The target was a 4-vinyl reductase 4VR domain-containing protein from Archangium, possibly a single domain of it, with this sequence: MLSQLNPNQGRSALDFKREIKMKTPREQLVPGHFQVLGANLQIVIDGFGSFTLIANKILLEEGLGADDGTGAVKFGAGAWYPLERWLTALERIGNEFGQVLLFQSGMTTPKNAVFPPTVTDVHSALKCIDIAYHMNHAVRGESMFSPTTGEMREGIGHYSYSHTPGKNLVTMESTTPYPCDFDRGIIIAMAQRFQPTATILHDATKPCRKRGGASCAYHIAWK

The starting design was a minibinder of 65 residues: MRKLVYRLLGPIPGTDEILEASSLDELRRKARRALKEAGLIDSDDDSDSAVDDLEFFIYKFPSDS

Backbone model:
Amino acid sequence: MLSQLNPNQGRSALDFKREIKMKTPREQLVPGHFQVLGANLQIVIDGFGSFTLIANKILLEEGLGADDGTGAVKFGAGAWYPLERWLTALERIGNEFGQVLLFQSGMTTPKNAVFPPTVTDVHSALKCIDIAYHMNHAVRGESMFSPTTGEMREGIGHYSYSHTPGKNLVTMESTTPYPCDFDRGIIIAMAQRFQPTATILHDATKPCRKRGGASCAYHIAWK
Amino acid sequence: MRKLVYRLLGPIPGTDEILEASSLDELRRKARRALKEAGLIDSDDDSDSAVDDLEFFIYKFPSDS
């Protein structure tokens, strides 16, 4: 099948034609390879507020977590869950209830996270997003960031950081398979921990994953 | 009685001015113009997407007596 990881799966000429349109990180994500940490999922769900029951239904339909008997969903904090099912659930939630919910859910994700003491300002906060992202994901059940070696495994994209010296302005590019508005929420919540006046703008003049692009660009400015 | 002033929390990227207006609609129009002038949306872009992104960061102030 598909990738050349193991035996060819007898792909047809139609499969060859289909591959010429693979553009977005979500579409390029290798099926079945990646996982997301249950503790991270629990934080995001706890941030859905009044939409929690509806979100729980979608999560259970995608085979994520466990019903605790009340319709609430629980994740094992140290357990790994299928990333592609999680991304499908997020897409369904955004499509059904609005992209604003994904933005708001992204904002709650860093709120409850514990950060290393090296995160002391808006710049270090934004730089650590990519590391924290990889720490909370796995490939074939192994974390994508090694705290021992500092090495980062590939296949789930990145958050980049660019700063123009002397300006209160950071530009970040996301190549992750996550929804644009979810990423926008994570980024601004991290910035506002240290710069309460920070705002974020999704750059409409650059590629956008909602429009089939390989990335999104975000500008974070403060006074 | 009290009037509201609508103000964007932080600057449009590439500018130093904090935008404000007496109504949300007026502030959104100012923001769209500023975004176009800064090259952050195309000059012919009539969509609301960028301005909608900024709306979360609009504060309302009561006037002082």

The site combined target helices bearing F103, M107, R184 and I188, a strand running from T199 to L201, another carrying H219 and A221, and nearby loops. The binder's second helix set F56 against target F103 and M107, F57 against target I188, T199 and I200, and D53 against target R184. Binder loop residues L9, P11, P13 and I18 covered a stretch that included target T197, H219 and K223, while binder L35, L40 and L54 gathered around target L201. All structures and binding effects here were computed, and none of these binders was made or tested.

The first candidate, F57P, made predicted binding much weaker. The phenylalanine had rested on target I188, T199 and I200, and with proline the binder could no longer be placed reliably. Proline both removes the ring and tends to disrupt a helix, so either effect could have been responsible.

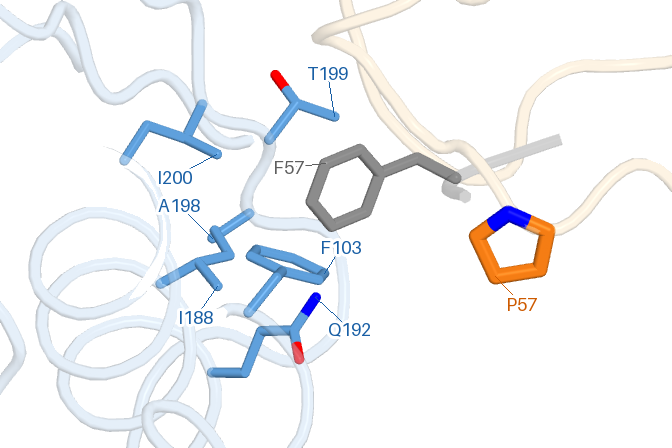
Binder replacement F57P is shown near target I188, T199 and I200, with the old side chain in gray, the new one in orange and target residues in blue. The close-ups each come from a single predicted structure, whose polar contacts are dashed; the discussion ignores those that don't recur across predictions.

With E55L, also in the second helix, computed binding went down. The glutamate had no lasting contact with the target, yet the leucine version had no dependable bound position. The contacts did not explain this, and the starting design remained the running best.

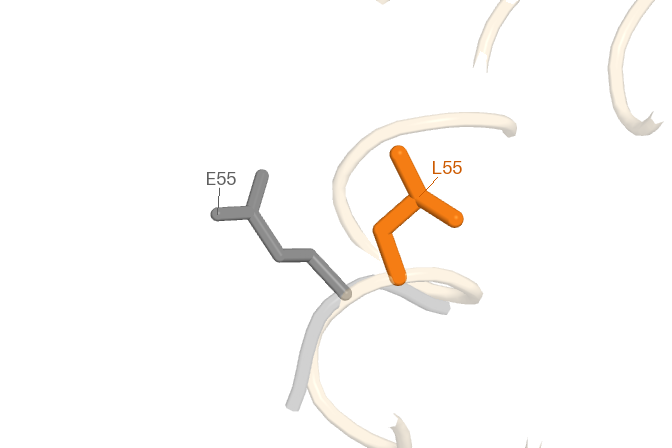
Binder replacement E55L is shown with no target residue near enough to draw.

D42Y proved far superior by the score. In this binder loop, aspartate had only grazed target T205, whereas tyrosine lay against that residue and formed a hydrogen bond to its backbone. Tyrosine offers a broad ring and a hydroxyl at the end of a longer reach, which probably let it use a surface that the short aspartate could hardly meet. This candidate became the running best.

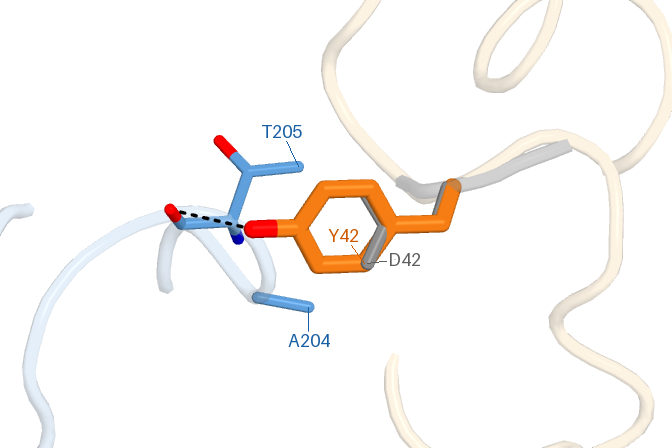
Binder replacement D42Y is shown beside target A204 and T205.

On that background, F57N sent computed binding sharply down. Asparagine merely brushed target Q192 and T199, giving up the ring's contacts with target I188 and I200, and the neighbouring binder residue F56 lost its hold on target M107. A small polar amide was apparently a poor substitute for a ring lying between isoleucines.

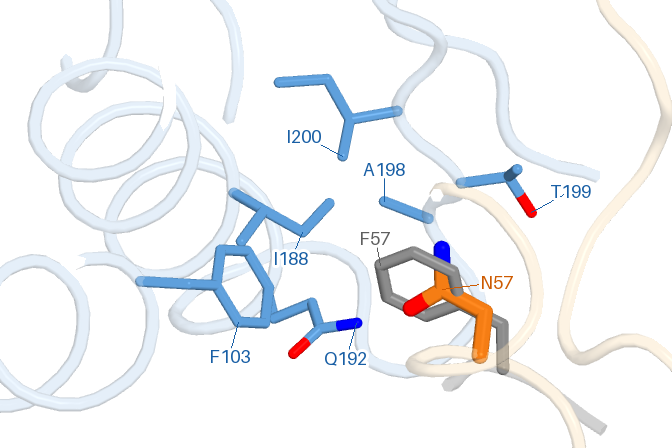
Binder replacement F57N is shown with target I188, Q192, T199 and I200.

Predicted binding was stronger with Y59R, in the binder's second strand. Neither tyrosine nor arginine kept a steady contact with the target, so the interface offered no direct explanation. An effect on the binder's own fold or overall charge was possible. The replacement was kept, making D42Y/Y59R the running best.

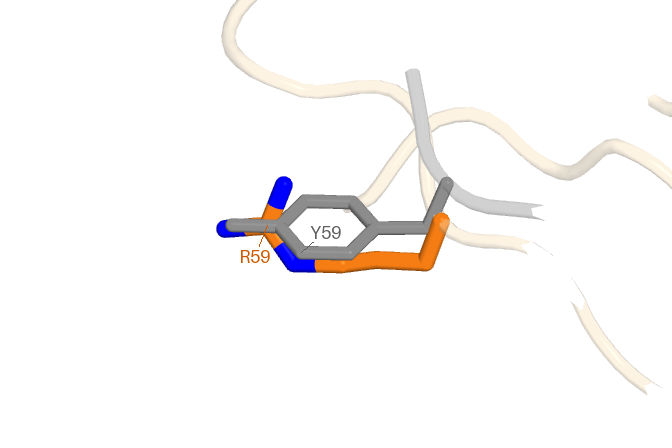
Binder replacement Y59R is shown without target residues, none being close enough.

The candidate carrying L9P was far inferior by the score. Leucine in this binder loop had leaned on target T197, while proline met target T199 instead. Because proline restricts the backbone, it may have reshaped the loop, and the new contact evidently did not make up for what was lost.

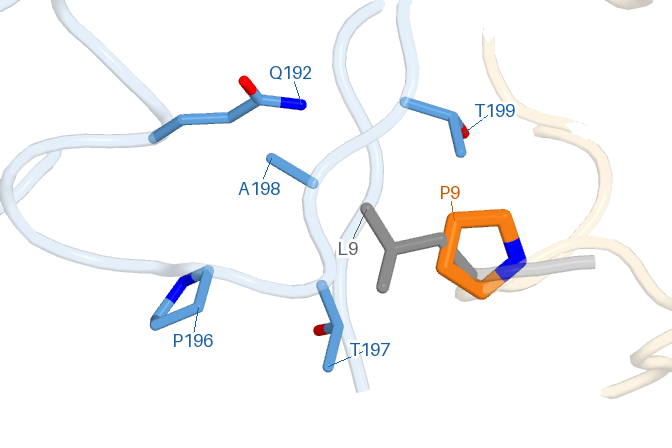
Binder replacement L9P is shown near target P196, T197, A198 and T199.

F56W left computed binding about where it was. Tryptophan retained the contacts with target F103 and M107 and also reached target Q104, but binder Y42 lost its hydrogen bond to the backbone of target T205. There seemed to be room for a larger aromatic side chain here, with any local gain perhaps offset elsewhere. The running best kept its phenylalanine.

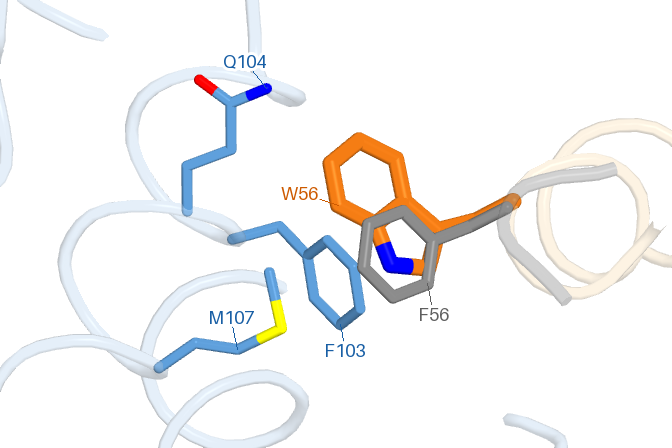
Binder replacement F56W is shown against target F103, Q104 and M107.

Predicted binding became much weaker with G10L. The binder's loop glycine had lightly touched target T197 and T199, and leucine left no trustworthy arrangement of the complex. Glycine can sit close to another chain and adopt backbone angles that other residues resist, so its value may have lain in having no side chain to accommodate.

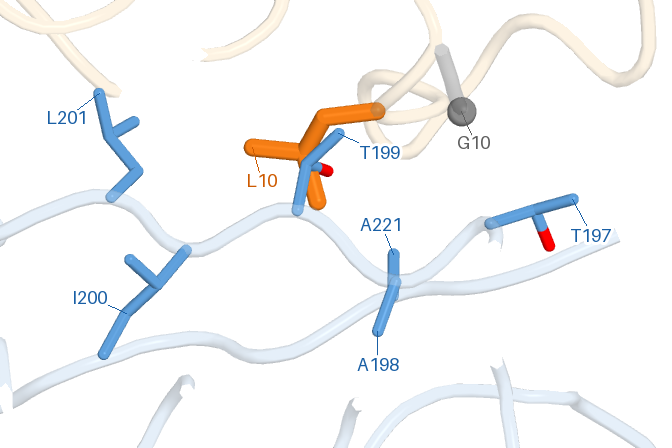
Binder replacement G10L is overlaid on the earlier design's pose, near target T197, T199 and L201.

P13K, further along the same loop, also drove computed binding far down. Proline had nestled against target L201, H219 and A221, whereas the lysine candidate could not be positioned with confidence. A compact, rigid, nonpolar ring plausibly suited this patch of the target's strands better than a long, flexible, charged chain.

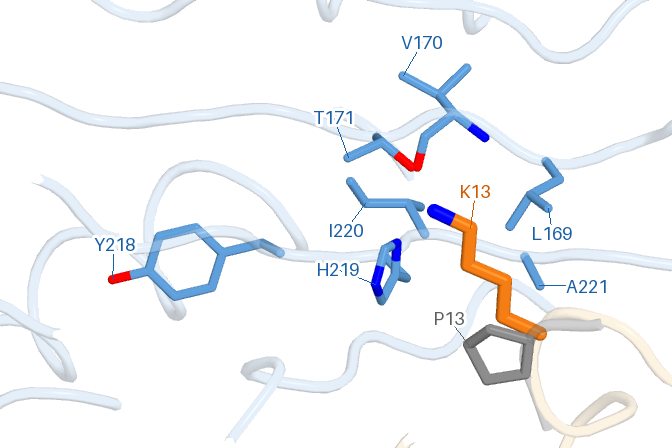
Binder replacement P13K is overlaid on the earlier design's pose, near target L169, H219 and A221.

By the score, F57G was far inferior to the running best. Glycine held none of the ring's contacts with target I188, T199 and I200. Binder F56 also parted from target M107, and binder Y42 lost its hydrogen bond to target T205. These wider losses suggested that the ring at position 57 helped seat the binder as a whole.

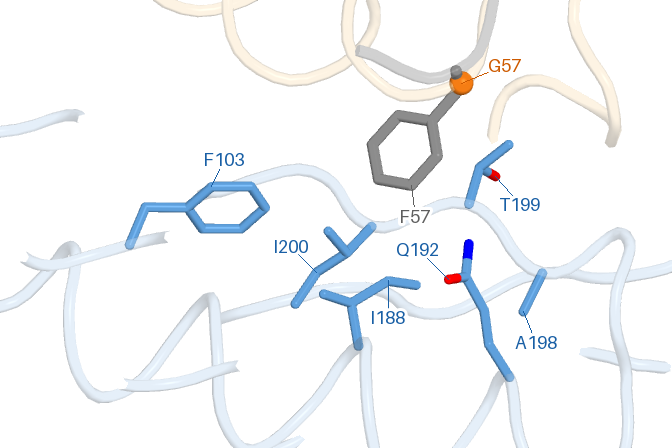
Binder replacement F57G is shown with target F103, I188, T199 and I200.

G39V gave much weaker predicted binding. This loop glycine of the binder had made only glancing contact with target T205, but with valine no reliable binding position emerged. Valine branches close to the backbone and may have been unable to take the shape this loop required. As at binder position 10, light contact did not mean that a residue was free to change.

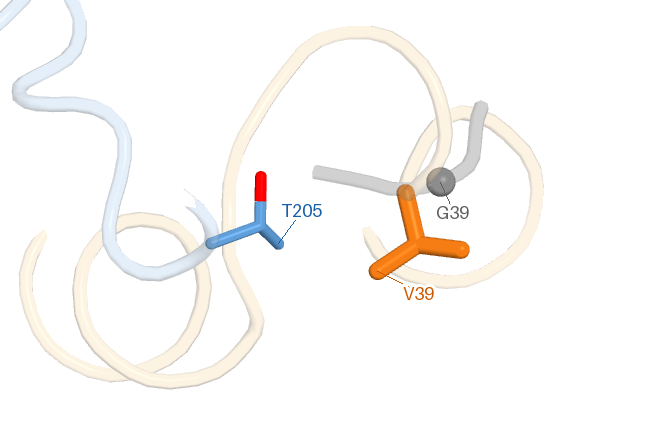
Binder replacement G39V is overlaid on the earlier design's pose, beside target T205.

Computed binding went up with S43A. Neither serine nor alanine engaged the target steadily, but their neighbours in the binder loop gained contacts: L40 formed a backbone-to-backbone hydrogen bond with target A204, and I41 settled against the same residue. The benefit was therefore probably indirect, through a loop shape that lay closer to the target. The running best became D42Y/S43A/Y59R.

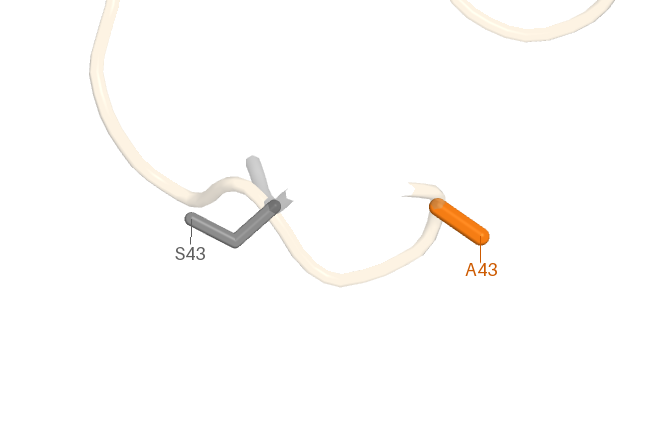
Binder replacement S43A is shown with the old binder overlaid on the new pose and no target residue within drawing range.

F56L weakened predicted binding. Leucine still met target F103 but no longer target M107, and binder I41 slipped away from target A204. Since phenylalanine and tryptophan had both spanned target F103 and M107, this position seemed to need the breadth of an aromatic ring as well as nonpolar character.

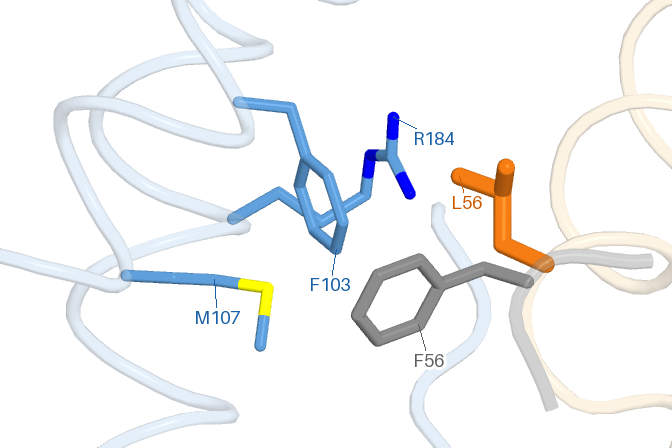
Binder replacement F56L is shown near target F103, M107 and R184.

S65R, at the binder's C-terminus, was about level with the running best by the score. Neither residue had a persistent contact with the target, and the replacement was not kept. Set beside Y59R, the result suggested that adding positive charge just anywhere was not enough.

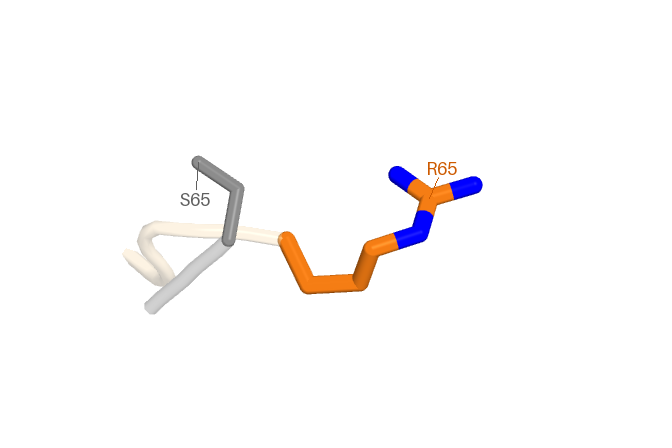
Binder replacement S65R is shown with no target residue close enough to appear.

With F57Y, computed binding went down steeply. The only addition was a hydroxyl on the ring that had lain against target I188, T199 and I200, yet the complex no longer had a well-defined arrangement. The hydroxyl may have lacked room or a hydrogen-bonding partner. Together with the proline, asparagine and glycine candidates, this pointed to a snug, nonpolar fit for phenylalanine.

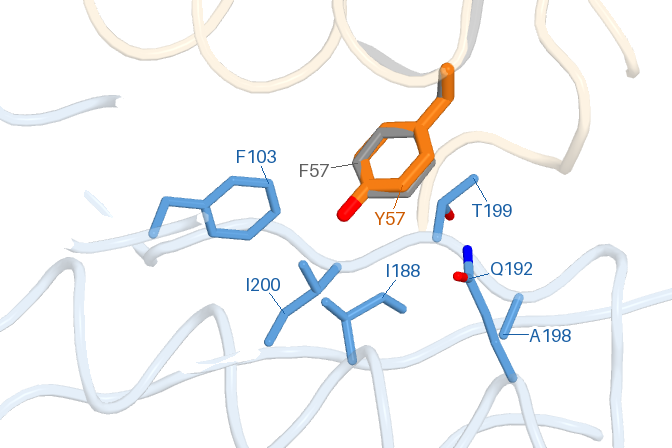
Binder replacement F57Y is shown among target I188, Q192, T199 and I200.

L9V made no appreciable difference to predicted binding and was not carried forward. Valine preserved the contact with target T197, although binder I41 lost touch with target A204. A smaller aliphatic side chain thus appeared adequate, consistent with proline's earlier cost having come from its effect on the backbone.

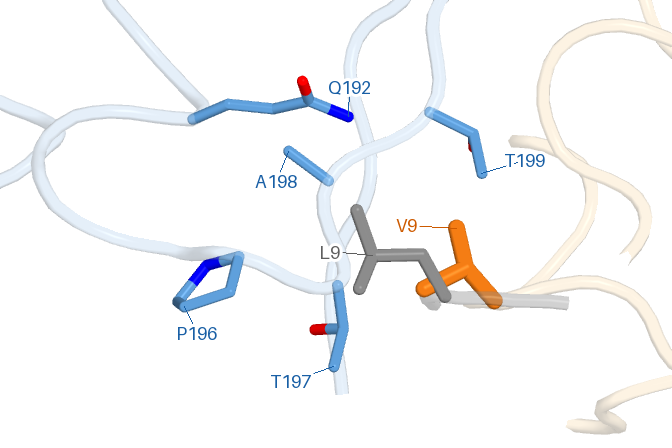
Binder replacement L9V is shown near target P196, T197 and A198.

The P11I candidate came out far inferior by the score. Proline had lain against target A221, W222 and K223 while its backbone hydrogen-bonded to target T199, and isoleucine yielded no convincing placement. Both are nonpolar, so the difference more likely lay in the shape of proline's ring and the loop geometry it imposed.

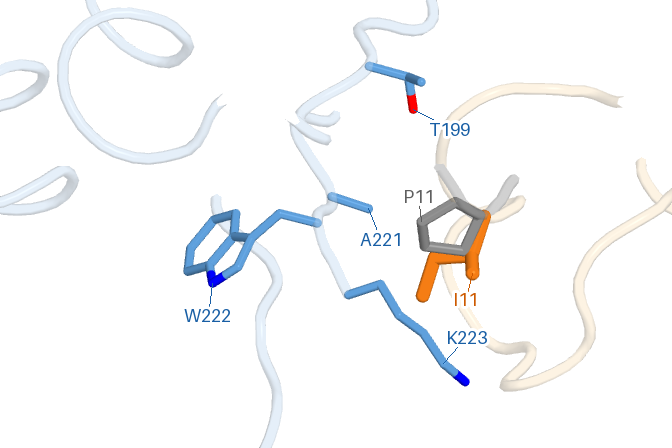
Binder replacement P11I is shown with target T199, A221, W222 and K223.

Predicted binding was much weaker after D53F, in the binder's second helix. Aspartate had rested against target R184 and formed a salt bridge with it, despite lying near the like charge of target D181. With phenylalanine, the binder's position became uncertain. Losing the salt bridge, or forcing a bulky ring among charged residues, presumably outweighed any relief from repulsion.

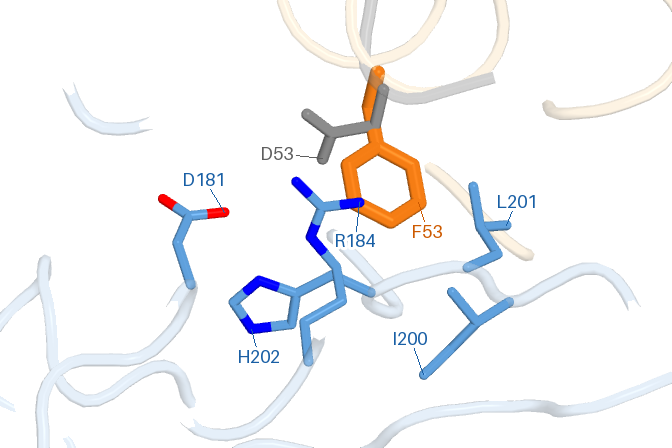
Binder replacement D53F is overlaid on the earlier design's pose, near target D181 and R184.

The best design overall was D42Y/S43A/Y59R, with a confidently modelled interface and much stronger predicted binding than the start: MRKLVYRLLGPIPGTDEILEASSLDELRRKARRALKEAGLIYADDDSDSAVDDLEFFIRKFPSDS

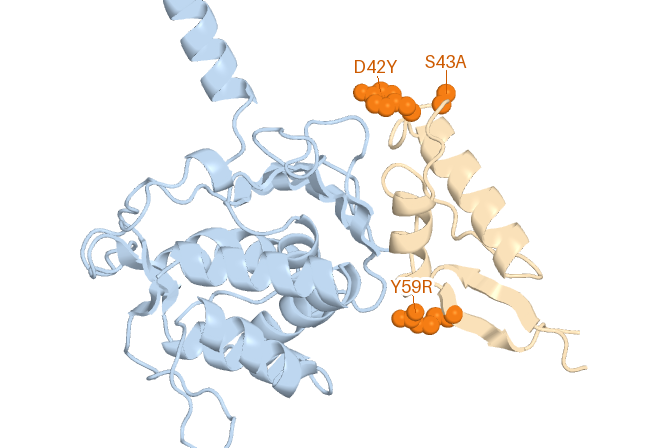
The whole final complex is shown with the target in pale blue, the binder in pale orange and the side chains that differ from the start as orange spheres.

Taken together, the predictions favored a binder whose second helix matched the target closely in shape and charge. They called for phenylalanine at binder position 57 against target I188, T199 and I200, an aromatic ring at 56 broad enough to span target F103 and M107, and aspartate at 53 to pair with target R184. Binder L35, L40 and L54 remained around target L201, although their importance was never probed by replacement.

In the binder's loops, the predictions favored prolines at 11 and 13 against the surface around target A221, glycines at 10 and 39, and leucine or valine at 9 beside target T197. The computed gains came from tyrosine at binder position 42 reaching target T205, alanine at 43 with its neighbours meeting target A204, and arginine at 59 for reasons the contacts did not reveal. The changes to avoid in the binder, by the same predictions, were shrinking the ring at 57 or making it polar, trading the salt-bridging aspartate for a bulky ring, enlarging those glycines, exchanging those prolines, and placing proline at 9 or leucine at 55 or 56.